User: The target is a DUF982 domain-containing protein from an unclassified Mesorhizobium.

Target sequence: MTALRRFERPVVVRVGRHSTERIVFDVNEAANILLRDLHRQTERRRVAMDACLQVLRGEAHPPAARRAFVAAALEPKILRSD

Starting antibody Fv, with heavy (HC) and light (LC) chains each numbered sequentially: VH: EVQLVESGGGLVQPGKSLKLSCEASGFTFRDGVMHWVRQAPGRGLESVAYIIGRQNYKKYADAVKGRFTVSRDNAKNLLFLQMNILKSEDTAMYYCARLDSDAAYWGQGTMVTVSS VL: DIQMTQSPSSLPASLGDRVTINCQASQDVGSNYNWYQQKPGKAPKLLIYYASNLADGVPSRFSGSGSGRDSSFTISSLESEDIGSYYCQQTYKAIFTFGPGTKLEIK

Predicted starting complex, target first:
């Protein structure tokens, strides 16, 4: 895939019941985490998923999706570094 | 052009300390995930530590936890590995690396030999 | 931590051969596999990322695939400059871990 979907700096989260530490480098990885690992259907999750999908469709740029993903990760307290 | 240059390797006795440095250029250093990866002679690659971001978030492999400390100076584009309580098992070529999702940049390595 | 294995550990091959190296992870890592080449005395070079994508500047004779617990790496037609060691790496869980390597030799 291209660098057009890469975050300007990675985000670190811990996900799942085994607290798997993930270094999230791009919008694809962020979207997968939102889909598979954030189970509560919150407004922040919805906003982050929409932002990621806009980037994947070529309608937006990674920085806005990154900010939305960080905000969504703070809510269930899985964010470790941003 | 991305460049990573390690220094500080050498011969050291078990139980002693050594500090490695890596000078980076050609990219926005403070945004990169920086790693130390080592390779014992004739052996495979082994991740040692990584350090991320402006908050100095860092993690270590179990084999070096409590003995090694990774740090960075973002103003000077320097990555460091402080190695304490060195063991013969720590003998290896030590590489500084930036490992992105779609690209990887490695230094030439600096050799550390731990021998009595 | 996630253990990685590779097979074969040593692979003699002739110029022009199709070469395949296999990698297994101790748990499901999806498509989070990288493949590196390391020539004697040199630092590793990234060839394949996210299981199947060529890194910039990598010849099209190199390819990869993988998902879950398995990944494979293929050279479609071996050239003399391909001699060296090849390592898989999982990038799912930090600390990222490498396979033990496969030494590719011309015979």
């Amino acid at each position: 895939m291209t660098a057009l979907r890469r975050f300007e700096r990675p985000v670190v989260v811990r996900v799942g019941r085994h607290s798997t530490e993930r270094i999230v480098f791009d919008v694809n990885e962020a979207a997968n985490i939102l889909l598979r690992d954030l189970h509560r259907q919150t407004e922040r999750r919805r906003v982050a998923m929409d932002a990621c999908l806009q980037v994947l469709r070529g309608e937006a740029h990674p920085p806005a999706a990154r900010r939305a993903f960080v905000a969504a990760a703070l809510e269930p307290k899985i964010l470790r570094s941003d | 052009e991305v460049q990573l240059v390690e220094s500080g390797g050498g011969l050291v006795q078990p139980g002693k300390s050594l500090k490695l440095s890596c000078e980076a250029s050609g990219f926005t250093f403070r945004d990169g995930v920086m790693h130390w990866v080592r390779q014992a002679p004739g052996r495979g690659l082994e991740s040692v530590a990584y350090i991320i971001g402006r908050q100095n978030y860092k993690k270590y492999a179990d084999a070096v936890k409590g003995r090694f400390t990774v740090s960075r100076d973002n103003a000077k584009n320097l990555l460091f590995l402080q190695m304490n309580i060195l063991k013969s098992e720590d003998t290896a070529m030590y590489y500084c690396a930036r490992l992105d999702s779609d690209a990887a940049y490695w230094g030439q390595g600096t050799m550390v030999t731990v021998s009595s | 931590d996630i253990q990685m294995t590779q097979s074969p550990s040593s692979l003699p091959a002739s110029l022009g051969d199709r070469v395949t190296i296999n990698c297994q992870a101790s748990q499901d890592v999806g498509s989070n596999y990288n493949w590196y080449q390391q020539k004697p005395g040199k630092a590793p070079k990234l060839l394949i990322y996210y299981a199947s994508n060529l890194a910039d500047g990598v010849p099209s004779r190199f390819s990869g695939s993988g998902s879950g617990r398995d990944s494979s790496f293929t050279i479609s037609s071996l050239e003399s400059e391909d001699i060296g060691s090849y390592y898989c790496q999982q990038t799912y869980k930090a600390i990222f871990t490498f396979g033990p390597g496969t030494k590719l030799e011309i015979k």

Advisor: All structures and binding effects discussed here are predicted by computation rather than measured.

User: The first trial is HC Gln55Asp, in CDR-H2, where the glutamine grazes target Ser81 and Asp82. What happens?

Advisor: Predicted affinity falls, so the starting design remains the parent. The variant has no reliable pose, leaving repulsion from target Asp82 as only a possible explanation.

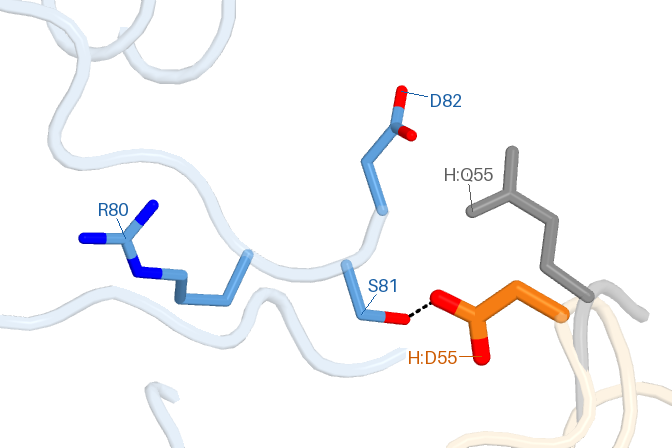
HC Gln55Asp near target Arg80, Ser81 and Asp82, with the old side chain gray, the new one orange and target residues blue. Only one of the repeated predictions is pictured each time, with dashes for its possible hydrogen bonds; only those that persist from model to model count as bonds in the text.

User: What about HC Asp31Asn, HC Tyr57His and LC Lys93Ser together? Asp31 rests on target Arg9, and Lys93 on target Thr20. Tyr57 hydrogen-bonds to target Glu21 and contacts target Val12, Arg80 and Ser81.

Advisor: Predicted affinity rises, and this becomes the parent. HC Asn31 stays on target Arg9, the smaller HC His57 keeps the bond to target Glu21, and LC Ser93 makes only faint contact. An unfavorable approach of HC Lys59 to target Arg14 disappears, which may help, but no single mutation can be credited.

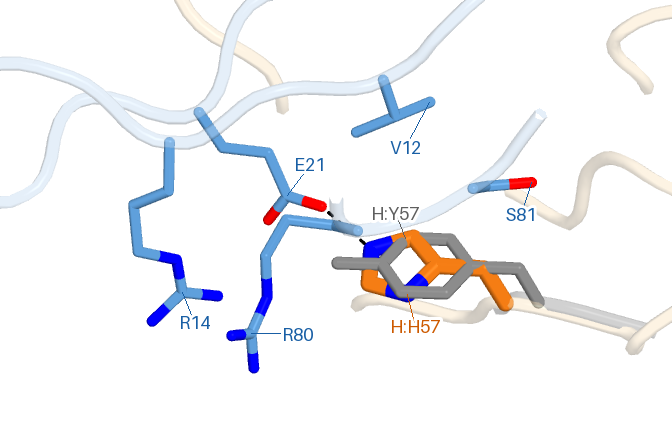
HC Tyr57His with target Val12, Arg14, Glu21, Arg80 and Ser81.

User: In CDR-L3, LC Tyr92 lies against target Thr20 and Arg22, with a backbone hydrogen bond to the latter. How does LC Tyr92Met fare?

Advisor: Predicted affinity is essentially unchanged, and the parent stays. Methionine preserves those contacts, suggesting that the aromatic ring is dispensable.

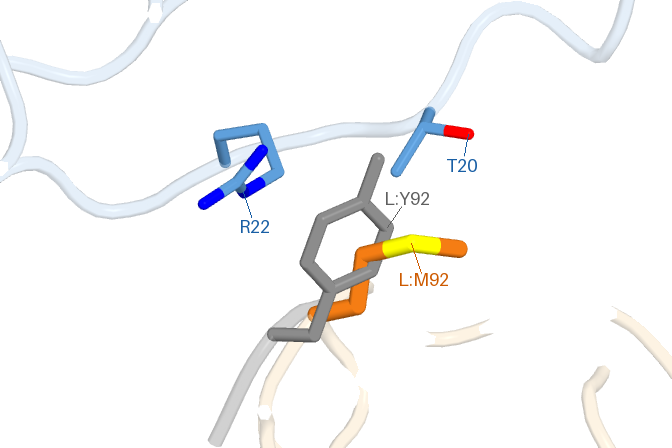
LC Tyr92Met with target Thr20 and Arg22.

User: And HC Lys59His with LC Ser93Asp? In the parent, Lys59 forms a salt bridge with target Glu21, while Ser93 brushes target Thr20 and Glu21.

Advisor: The pair is dropped because predicted affinity falls. The pose shifts, and neither new residue keeps a lasting contact. Removing a positive charge and adding a negative one near target Glu21 may both contribute.

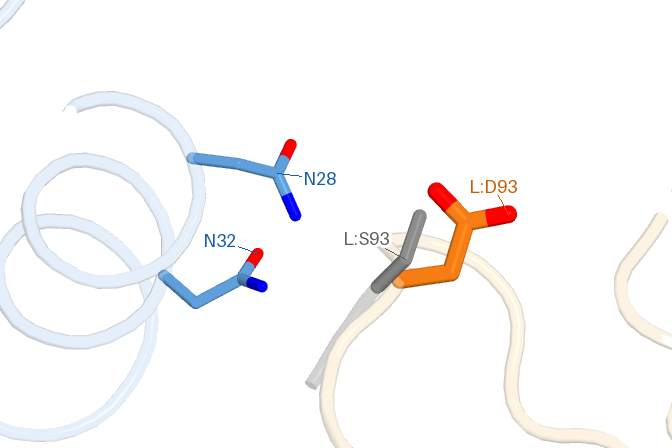
LC Ser93Asp with target Asn28 and Asn32, the parent overlaid on the variant's pose.

User: HC Asp100, in CDR-H3, only skims target Arg6 and Phe25 in the parent. What does HC Asp100Ser do?

Advisor: It raises predicted affinity and is carried forward. The serine settles against target Phe25, and neighboring HC Ser101 gains a hydrogen bond to target Glu29. A small neutral residue probably suits this aromatic surface better than a poorly paired charge.

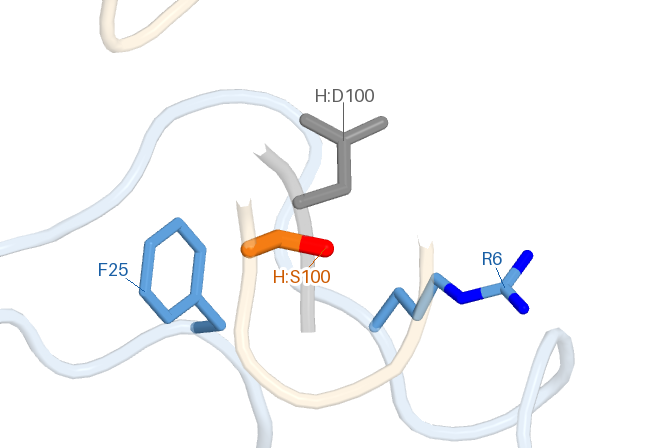
HC Asp100Ser with target Arg6 and Phe25.

User: Take HC Asp102Glu, LC Ser93Gly and LC Ala94Val. Asp102 hydrogen-bonds to target Thr2 and salt-bridges target Arg6, but sits near the like charge of target Asp26. Ser93 and the Ala94 backbone now both bond to the backbone of target Glu21, and Ala94 touches target Ile23.

Advisor: Predicted affinity falls, so the parent is kept. HC Glu102 retains the salt bridge but not the Thr2 bond, and LC Gly93 loses its bond too. LC Val94 keeps the backbone pairing and adds packing, yet HC Tyr50 stops bonding to target Glu21. The lost hydrogen bonds may outweigh the extra packing.

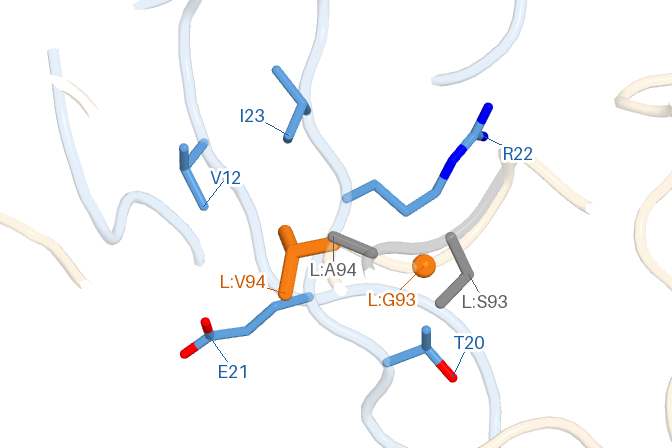
LC Ala94Val and LC Ser93Gly with target Val12 and Thr20 through Ile23.

User: HC Tyr50, in CDR-H2, hydrogen-bonds to target Glu21 and leans on target Ile23. What comes of HC Tyr50Ile?

Advisor: Predicted affinity holds about level, and the mutation is not adopted. Isoleucine loses the bond and hardly reaches target Ile23. New contacts may compensate: HC Ile52 meets target Val12, and HC Gln55 bonds to target Ser81 and Asp82.

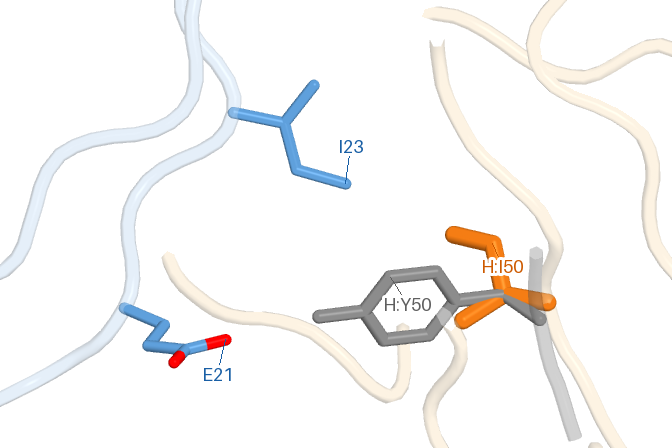
HC Tyr50Ile with target Glu21 and Ile23.

User: LC Tyr50, in CDR-L2, hydrogen-bonds to target Asp26 and Glu29. What about LC Tyr50Phe?

Advisor: Predicted affinity falls, and the tyrosine stays. Phenylalanine makes no stable contact with the target. Since it lacks only the hydroxyl, that group probably anchors the ring to this acidic patch.

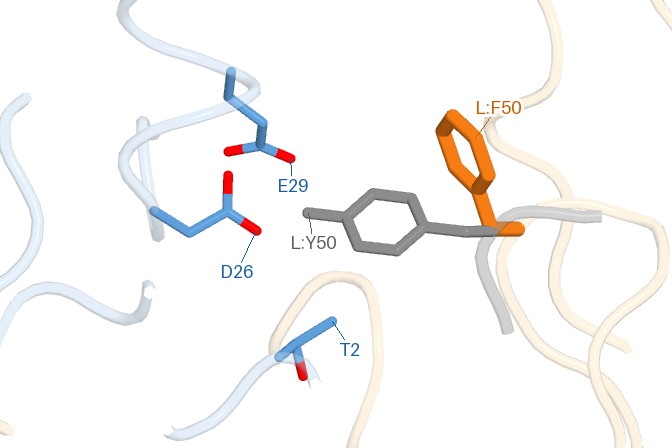
LC Tyr50Phe with target Thr2, Asp26 and Glu29.

User: How about HC Ile52Val, where the CDR-H2 isoleucine sits against target Ile23?

Advisor: There is no appreciable change in predicted affinity, so the parent stands. Valine contacts target Val12 instead, apparently trading one hydrophobic partner for another.

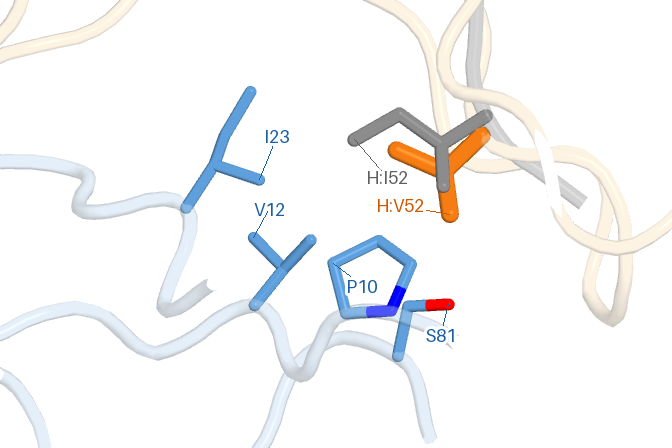
HC Ile52Val with target Pro10, Val12, Ile23 and Ser81.

User: Consider LC Tyr49Ile, LC Ser93Tyr and LC Ala94Asn. Framework Tyr49 grazes target Met1 and Thr2, while Ser93 and Ala94 hold the backbone of target Glu21.

Advisor: Predicted affinity falls sharply, and all three are discarded. LC Ile49 remains peripheral, LC Tyr93 swaps its hydrogen bond for packing on target Thr20, and LC Asn94 keeps the backbone pairing while adding a bond to target Glu21. Larger residues may strain CDR-L3, but the contacts do not explain so large a loss.

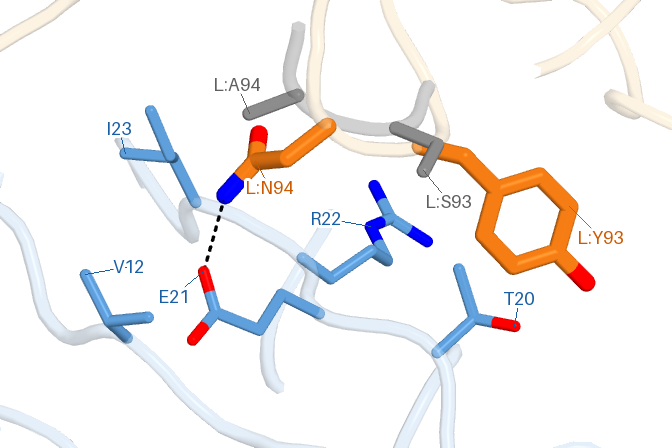
LC Ala94Asn and LC Ser93Tyr with target Val12 and Thr20 through Ile23.

User: What about LC Ala94Lys alone, replacing the alanine that pairs with the backbone of target Glu21 and touches target Ile23?

Advisor: The fall in predicted affinity is steep, and alanine is retained. Lysine loses both interactions and forms no salt bridge with target Glu21. Its long, charged side chain probably cannot fit where the two backbones meet.

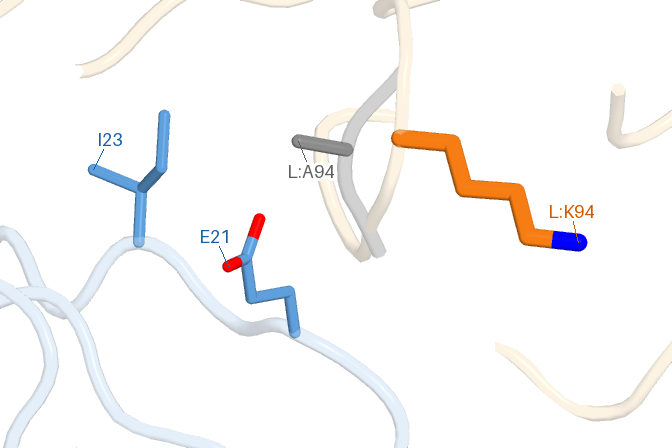
LC Ala94Lys with target Glu21 and Ile23.

User: What if HC Asn31Asp is paired with HC Tyr50Gln? Asn31, in CDR-H1, rests on target Arg9, and Tyr50 engages target Glu21 and Ile23.

Advisor: Predicted affinity falls, leaving the parent in place. HC Asp31 contacts target Arg9 without a salt bridge, while HC Gln50 loses the Glu21 bond and most Ile23 contact. Isoleucine at HC 50 tolerates similar losses, so the cause may be glutamine's polarity or the restored aspartate.

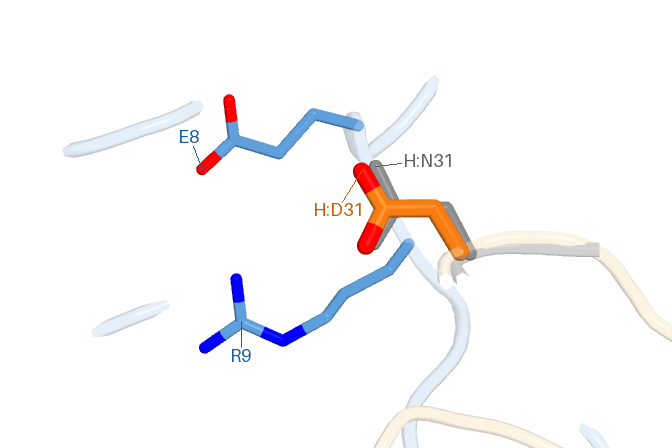
HC Asn31Asp with target Glu8 and Arg9.

User: And HC Asn31Ile, HC Ile52Leu and LC Phe96Glu? Asn31 contacts target Arg9, Ile52 contacts target Ile23, and Phe96, in CDR-L3, covers target Ile23 and Phe25.

Advisor: Predicted affinity falls a long way, so none is kept. No dependable pose emerges. Placing a charge against the hydrophobic target Ile23 and Phe25 is a plausible cause, though the other mutations could contribute.

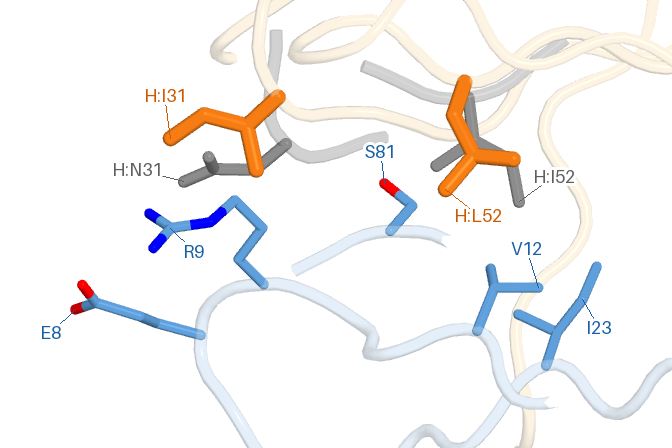
HC Asn31Ile and HC Ile52Leu with target Glu8, Arg9, Val12, Ile23 and Ser81.

User: What does HC Asp102Glu do by itself, given the aspartate's hydrogen bond to target Thr2 and salt bridge with target Arg6?

Advisor: It lowers predicted affinity and is set aside. The salt bridge survives, but the longer side chain loses the Thr2 bond and the packing on Arg6, while remaining near target Asp26. It seems to keep the repulsion with a poorer fit, which could also contribute to the earlier triple mutant's decline.

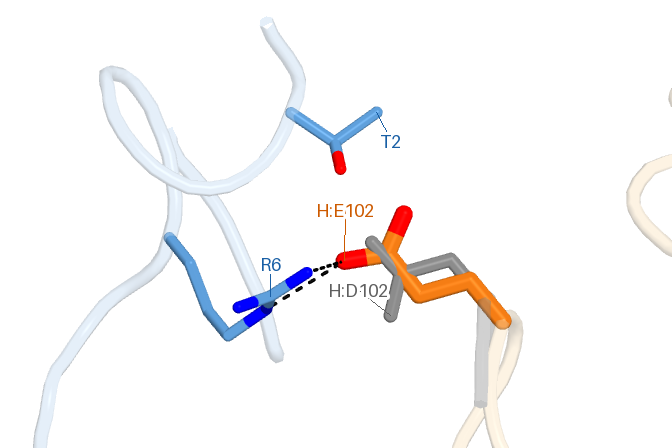
HC Asp102Glu with target Thr2 and Arg6.

User: How do HC Leu99Val, LC Asn32Val and LC Tyr49Phe fare? The old residues lightly touch the target: Leu99 at Phe25, Asn32 at Arg22 and Glu29, and Tyr49 at Met1 and Thr2.

Advisor: Together they lower predicted affinity, and the parent stays. Both valines remain marginal, and LC Phe49 reaches target Leu4. HC Ser101 switches its bond from target Glu29 to Asp26, and HC Asp102 releases target Thr2, so the cost may come indirectly through CDR-H3.

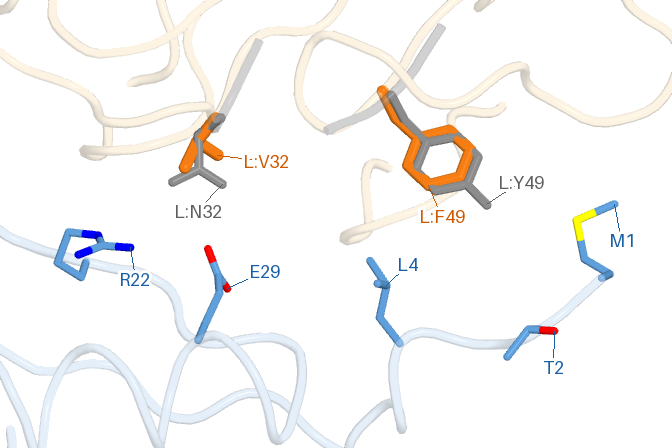
LC Tyr49Phe and LC Asn32Val with target Met1, Thr2, Leu4, Arg22 and Glu29.

User: What about HC Asp102Ser with LC Gly30Arg? Asp102 engages target Thr2 and Arg6 near target Asp26, while Gly30, in CDR-L1, has no regular contact.

Advisor: Predicted affinity rises, making this the new parent. HC Ser102 hydrogen-bonds to target Arg6 through both backbone and side chain, with no charge to repel target Asp26. LC Arg30 forms a salt bridge with target Asp37 and lies against target Arg36, despite the like charges of Arg36 and Arg22. Either mutation, or both, could explain the gain.

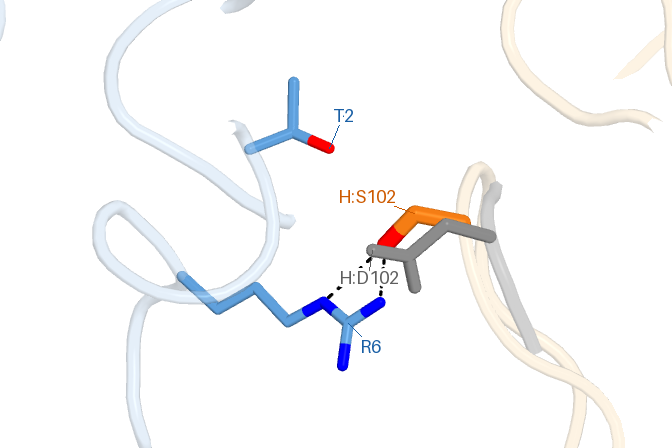
HC Asp102Ser with target Thr2 and Arg6.

User: Which design comes out best overall?

Advisor: That one, with a confidently modelled interface and predicted affinity far above the start. It carries HC Asp31Asn, Tyr57His, Asp100Ser and Asp102Ser, plus LC Gly30Arg and Lys93Ser.

Final sequence: VH: EVQLVESGGGLVQPGKSLKLSCEASGFTFRNGVMHWVRQAPGRGLESVAYIIGRQNHKKYADAVKGRFTVSRDNAKNLLFLQMNILKSEDTAMYYCARLSSSAAYWGQGTMVTVSS VL: DIQMTQSPSSLPASLGDRVTINCQASQDVRSNYNWYQQKPGKAPKLLIYYASNLADGVPSRFSGSGSGRDSSFTISSLESEDIGSYYCQQTYSAIFTFGPGTKLEIK

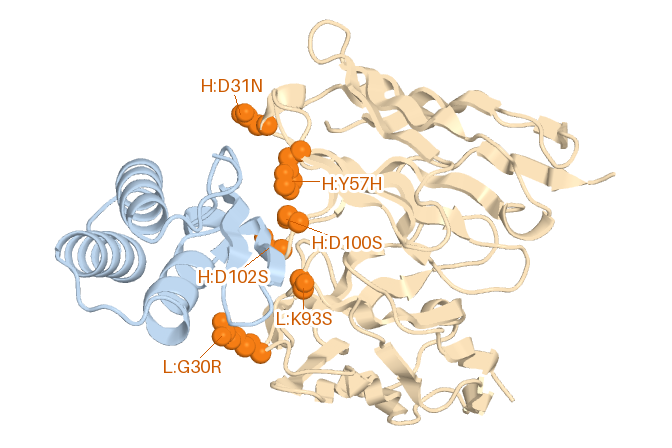
The final complex, with the target pale blue, the binder pale orange and side chains that differ from the start as orange spheres.

User: What does this target want from a binder?

Advisor: The predictions favor hydrophobic side chains over target Pro10, Ile23 and Phe25, supplied by HC Val33, HC Ile52 and LC Phe96. Alongside, the backbones of LC 92 and 94 hold the target strand at Arg22 and Glu21, with alanine preferred at LC 94. HC Tyr50 and His57 also bond to target Glu21. There is some latitude, since isoleucine at HC 50, valine at HC 52 and methionine at LC 92 are each tolerated.

Around this core, the predictions favor tyrosine's hydroxyl at LC 50, facing target Asp26, and a small neutral residue at HC 100. Serine at HC 102 and LC 93, asparagine at HC 31, histidine at HC 57 and arginine at LC 30 are supported as parts of combinations.

They disfavor lysine at LC 94, phenylalanine at LC 50, aspartate at HC 55 and glutamate at HC 102. With less certainty, they also argue against enlarging LC 93 and 94 or placing an acid at LC 93 or 96.